A glutamate set among threonines and phenylalanines marks the site on the target, a bacterial BrnT family toxin. The binder is a 125-residue nanobody, numbered sequentially rather than by an antibody scheme. All structures here are computed, and every effect on binding is predicted from them rather than measured.

Target sequence: MKIIWDESKRQSNIVRHGLDFAQAHMVFAGSTFTFEDTRMDYGEQRFVTIGLLDGVVVIVHTESTDEIRIISMRKATKNEQRLYFKNLYG

Starting nanobody: DVQLVESGGGLVQPGGSLRLSCAASGFTFSLGVMGWFRQAPGKEREFIGAIKWSNINIYYAVSEKGRFTISRDNSKNTLYLQMNSLRPEDTAVYYCAASRDREARRLFESNVDYWGQGTLVTVSS

Structure prediction before any mutation:
Amino acid sequence: MKIIWDESKRQSNIVRHGLDFAQAHMVFAGSTFTFEDTRMDYGEQRFVTIGLLDGVVVIVHTESTDEIRIISMRKATKNEQRLYFKNLYG
Amino acid sequence: DVQLVESGGGLVQPGGSLRLSCAASGFTFSLGVMGWFRQAPGKEREFIGAIKWSNINIYYAVSEKGRFTISRDNSKNTLYLQMNSLRPEDTAVYYCAASRDREARRLFESNVDYWGQGTLVTVSS
Repeated sequence: MKIIWDESKRQSNIVRHGLDFAQAHMVFAGSTFTFEDTRMDYGEQRFVTIGLLDGVVVIVHTESTDEIRIISMRKATKNEQRLYFKNLYG
Repeated sequence: DVQLVESGGGLVQPGGSLRLSCAASGFTFSLGVMGWFRQAPGKEREFIGAIKWSNINIYYAVSEKGRFTISRDNSKNTLYLQMNSLRPEDTAVYYCAASRDREARRLFESNVDYWGQGTLVTVSS
């Protein structure tokens, strides 16, 4: 599995959220909960992955057979943390 | 070699619930990902979701995430699909599927190595 991103978006994400797309591989290697992002018509299929990187984080991305493209990465809200633990641990 | 057998399909009223089971047997240690597809009459087969067999990784591909839950029981080599708040448009043949690709997070028809024979779910009053 290959993880890719737009470098300018990686830099802006560090400024806005304090999180680096380069660390996303650690999130995907752990326990995750992924669902389709249907909030808008993005012209492509997008997904939301909730996982762990020091704390609970949320990644918006695309995904094909062997490639993930990171769109954004931020800390999870309290409700998203609850969703993560409820779906993985019950 | 791996065999997948679905069960739990049947007739249910709208708003009802069903729990589908997929019993895996044979050389199941080779599996990386297991999951569910469905095929409604006259439609293409649709990926529902999957779970990684080697660690906890749950993936839902369709907007039904609030109604459908995927889980597993490792002691029984069994994958489950819990379907709640069922609607007539959920009527389909539901297929269990598995891939040996340990790098995959989800299933595509191109990476599925094993298919079950399917179980029919009919949602009708």

That glutamate, target E63, forms a salt bridge with R105 of the binder's CDR3. Alongside, CDR2 and framework residue Y60 pair backbone to backbone with the target strand running from T32 to E36. Each mutant is made from, and compared with, the best design so far, called the template.

With I58->L in CDR2, the binder is predicted to grip the target better, and this mutant becomes the template. Leucine keeps the backbone hydrogen bonds to target T32 and T34 and still rests against F33, though it loses contact with L88. Binder R105 gains a hydrogen bond to target T49, so the benefit may be indirect.

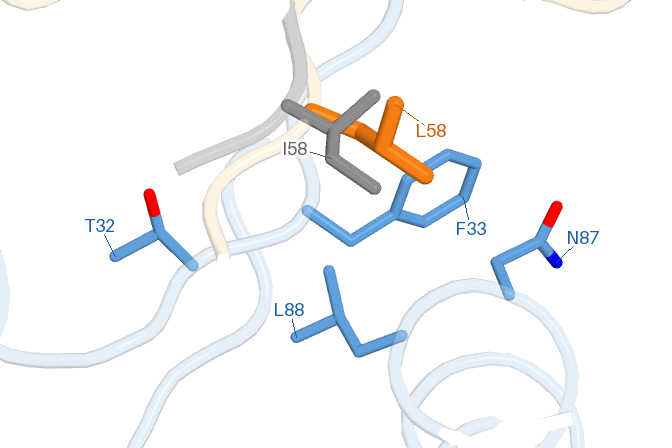
I58->L, with the old side chain in gray, the new one in orange, and target T32, F33, N87 and L88 in blue. Each close-up shows one of several predicted models, with close polar atoms joined by dashes; some don't hold up in repeat predictions, and the text doesn't count them.

For R105->N in CDR3, the prediction is sharply reduced binding. The arginine lies against target F28, hydrogen-bonds to T34 and T49, and pairs with E63. The mutant cannot be placed reliably, probably because asparagine has neither the reach nor the charge for that network.

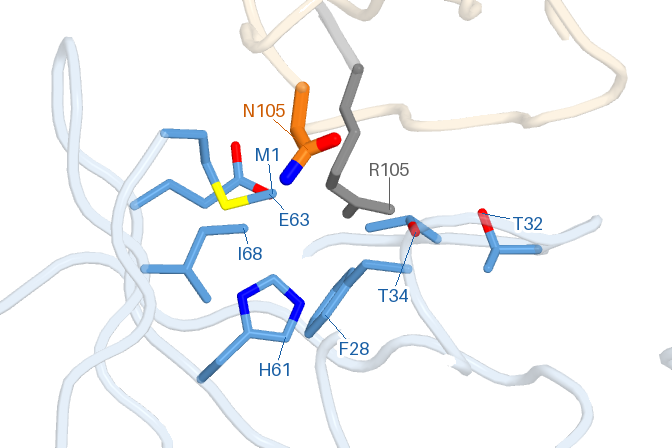
R105->N, with target residues including F28, T34 and E63.

Modelling suggests that N57->D in CDR2 hinders recognition of the target. Asparagine hydrogen-bonds to target T32, whereas aspartate only grazes S31, and the bond from binder R105 to target T49 also disappears. The position may need a side-chain hydrogen-bond donor, which aspartate lacks.

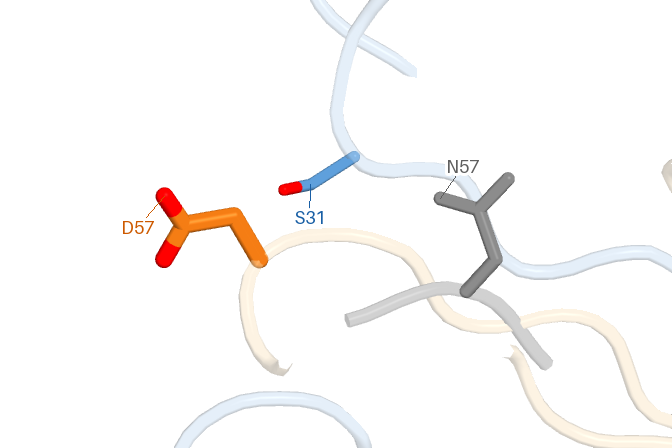
N57->D near target S31, with the old binder superimposed on the new pose.

Relative to the template, Y59->K in CDR2 greatly weakens the predicted association. Tyrosine covers target T34, F47 and E63 and hydrogen-bonds to the glutamate. Lysine yields no dependable complex, suggesting that a positive charge near E63 cannot make up for the ring.

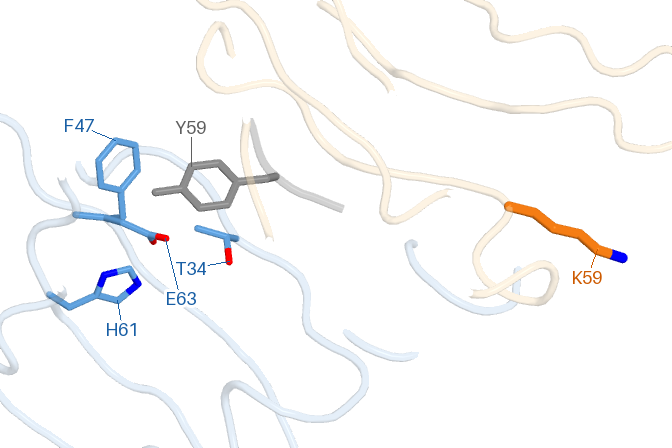
Y59->K overlaid on the earlier pose, with target T34, F47, H61 and E63.

With F108->R in CDR3, the binder is expected to hold the target far less well. Phenylalanine leans on target loop residues S64 and T65, while the mutant's placement is uncertain. A flexible, charged side chain seems a poor substitute for a flat, nonpolar face.

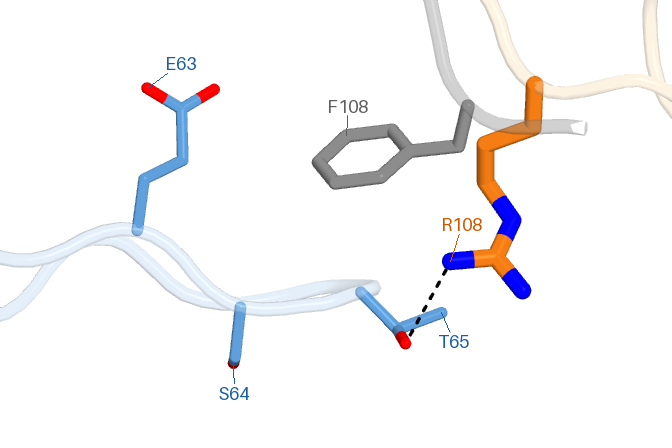
F108->R beside target E63, S64 and T65.

The computed result for Y59->N is much poorer binding, with no trustworthy arrangement of the two chains. Asparagine can form hydrogen bonds, but is probably too short to span target T34, F47 and E63 as tyrosine does.

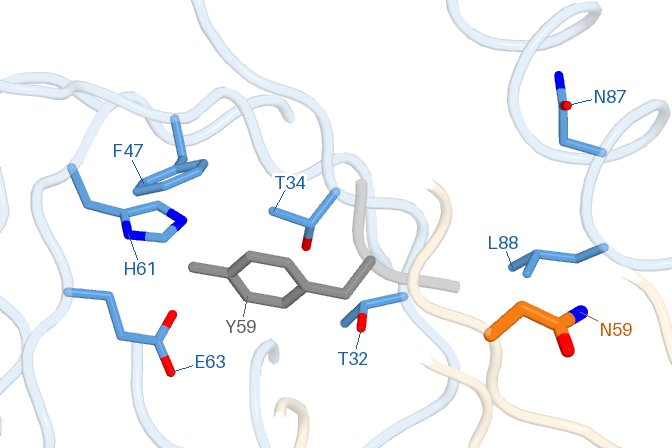
Y59->N overlaid on the earlier pose, with target residues including T34, F47 and E63.

The model indicates that F108->T severely impairs recognition. No clear binding mode emerges, and the small, branched threonine presumably cannot cover target S64 and T65. Since it is neutral, added charge cannot be the only difficulty at this position.

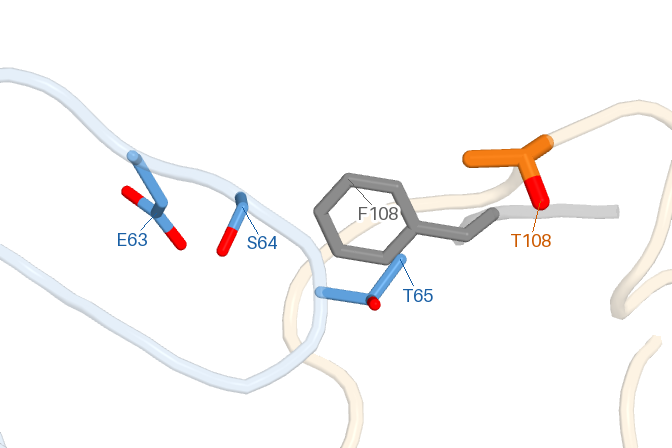
F108->T with target E63, S64 and T65.

Compared with the template, F108->Q leaves the modelled association far weaker. Glutamine is longer than threonine, yet the complex is again unresolved. The contact with the target loop appears to depend on a ring more than on reach.

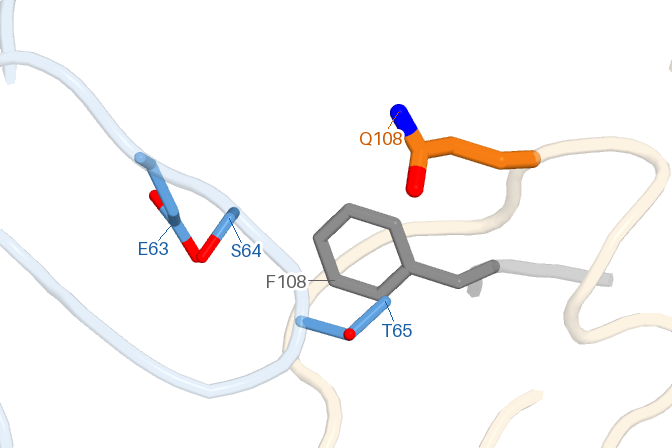
F108->Q next to target E63, S64 and T65.

With L58->D, the predicted grip is much worse. Leucine pairs with the target strand and sits against F33, whereas the mutant has no convincing fit. Aspartate could in principle make the same backbone bonds, so the likely cost is burying a charge beside an aromatic ring.

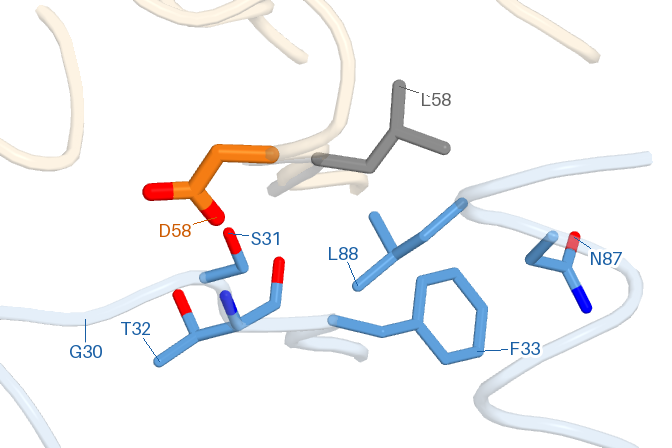
L58->D overlaid on the earlier pose, with target residues including T32, F33 and L88.

For L58->M, the calculation points to reduced binding. The binder shifts, and methionine merely brushes target T32, giving up leucine's backbone bonds and its contact with F33. Binder N57 loses its bond to target T32, and binder Y59 loses its packing with target F47 and its bond to E63, although binder A61 gains a backbone bond to target T34. Shape therefore seems to matter as well as hydrophobicity.

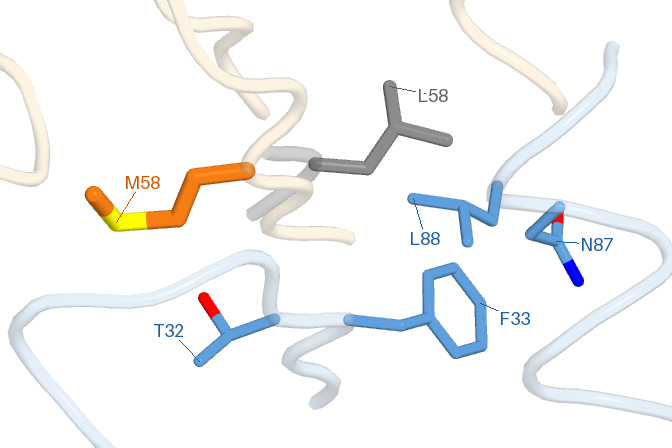
L58->M with target T32, F33, N87 and L88.

Modelling suggests that R105->H strongly hinders recognition, and the binder's position becomes doubtful. Histidine is shorter than arginine and mostly neutral, so, like asparagine, it probably cannot sustain the salt bridge to target E63 while reaching T34 and T49.

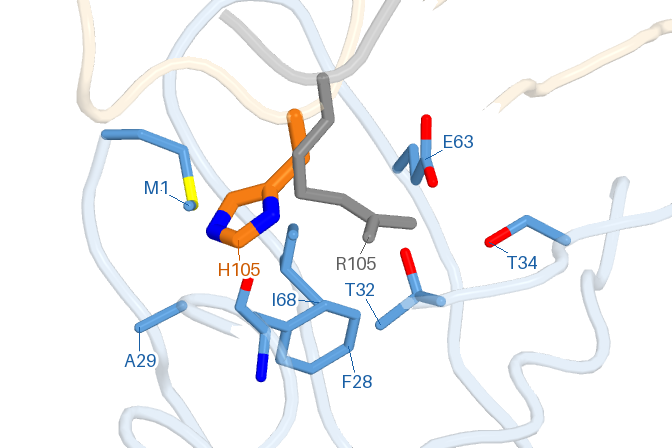
R105->H, with target residues including F28, T32, T34 and E63.

Relative to the template, F108->Y weakens the predicted association. Tyrosine hydrogen-bonds to the backbone of target S64 and T65, but keeps close packing only with T65, and binder R105 loses its bond to target T49. Retaining a ring appears to limit the damage, though the new bonds bring no net gain.

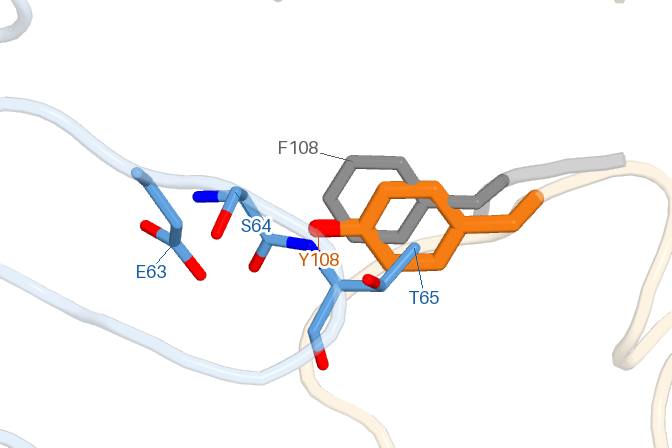
F108->Y alongside target E63, S64 and T65.

With R106->L in CDR3, the binder is predicted to grip far worse. The mutant has no reliable placement, although the arginine makes only glancing contact with target F47 and E63. These contacts do not explain so large a loss.

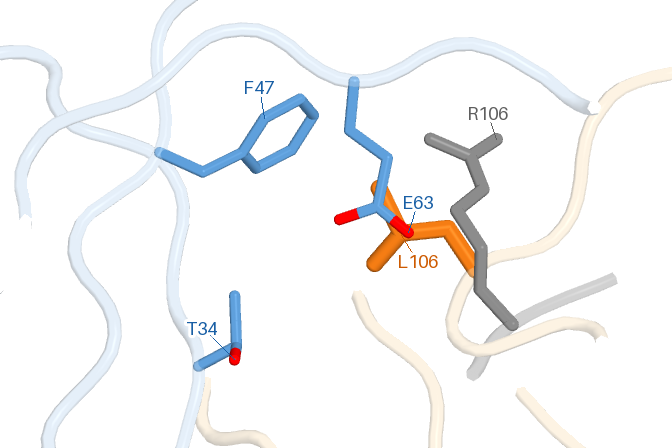
R106->L with target T34, F47 and E63.

For N57->S, the prediction is greatly enhanced binding, and the mutation joins I58->L in the template. Asparagine's hydrogen bond to target T32 gives way to one from serine to that residue's backbone. The shorter donor may fit better between the closely paired strands.

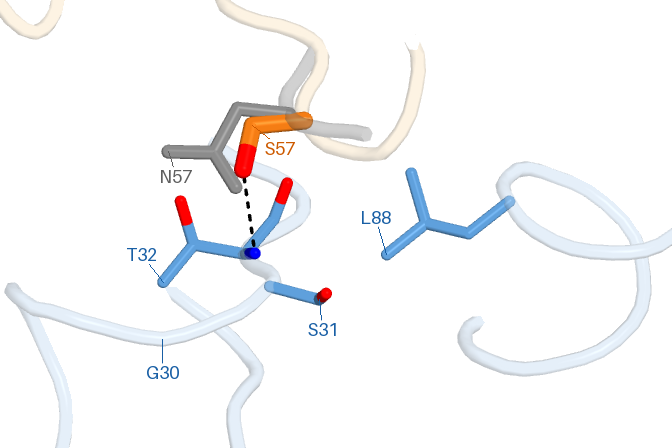
N57->S with target G30, S31, T32 and L88.

The model indicates that R106->N badly impairs recognition, leaving the complex ill defined. A polar replacement thus fares poorly, as the nonpolar one does. Arginine's charge near target E63 may matter, but its light contacts cannot establish this.

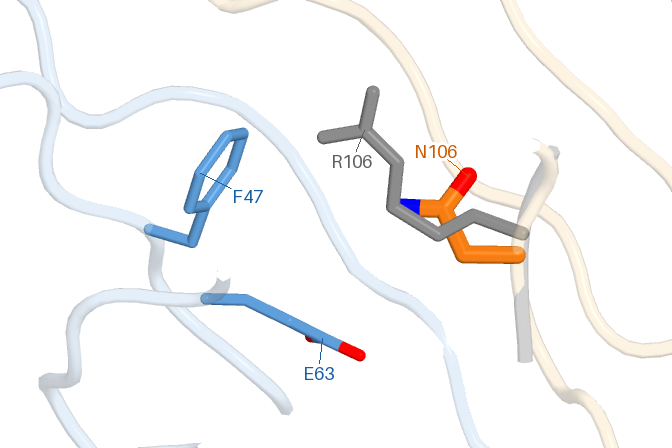
R106->N overlaid on the earlier pose, with target F47 and E63.

Compared with the template, W53->L in CDR2 greatly strengthens the modelled association, and it is kept. Neither side chain touches the target consistently, but binder N55 gains a hydrogen bond to the backbone of target G30. Removing the bulky tryptophan may let the CDR2 loop settle more favorably.

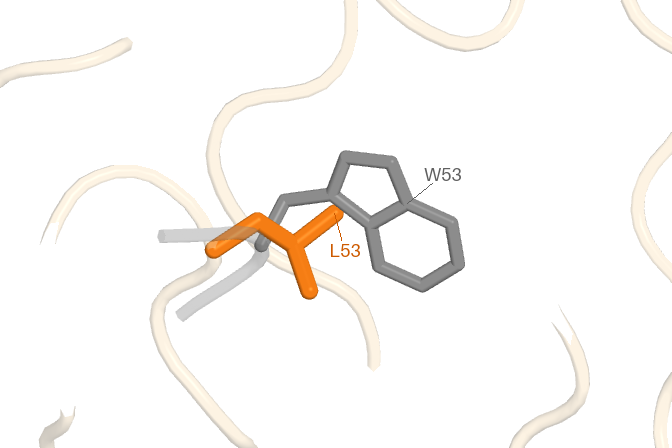
W53->L, with no target residue near enough to be drawn.

The best design of the series combines W53->L, N57->S and I58->L. It is predicted to bind far better than the starting nanobody, and its interface is modelled with confidence.

Final nanobody: DVQLVESGGGLVQPGGSLRLSCAASGFTFSLGVMGWFRQAPGKEREFIGAIKLSNISLYYAVSEKGRFTISRDNSKNTLYLQMNSLRPEDTAVYYCAASRDREARRLFESNVDYWGQGTLVTVSS

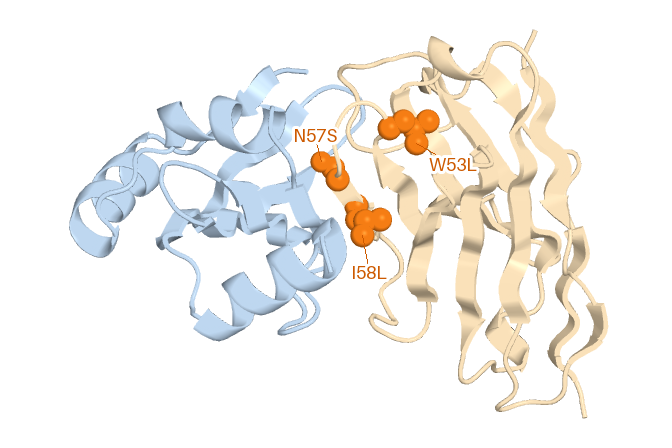
The final complex, with the target in pale blue, the binder in pale orange and the side chains that differ from the start as orange spheres.

The predictions favor a binder that pairs with the target strand at T32, T34 and E36, here through the backbones of binder L58 and Y60. Leucine is the best residue tried at 58, where it meets target F33, N87 and L88 in the final complex; methionine and especially aspartate are disfavored. Binder position 57 prefers the small donor serine to asparagine or aspartate, and position 53 prefers leucine to tryptophan. Binder I56 and Y60 also supply hydrophobic contacts, but remain untested.

Around target E63, the predictions favor keeping four binder residues: Y59 for its ring and hydroxyl, R105 for its reach and charge, R106 for reasons less clear, and F108 as an unsubstituted ring against target S64 and T65. The changes most to avoid there are replacing either arginine with a shorter, uncharged residue and exchanging either ring for a nonaromatic polar or charged side chain.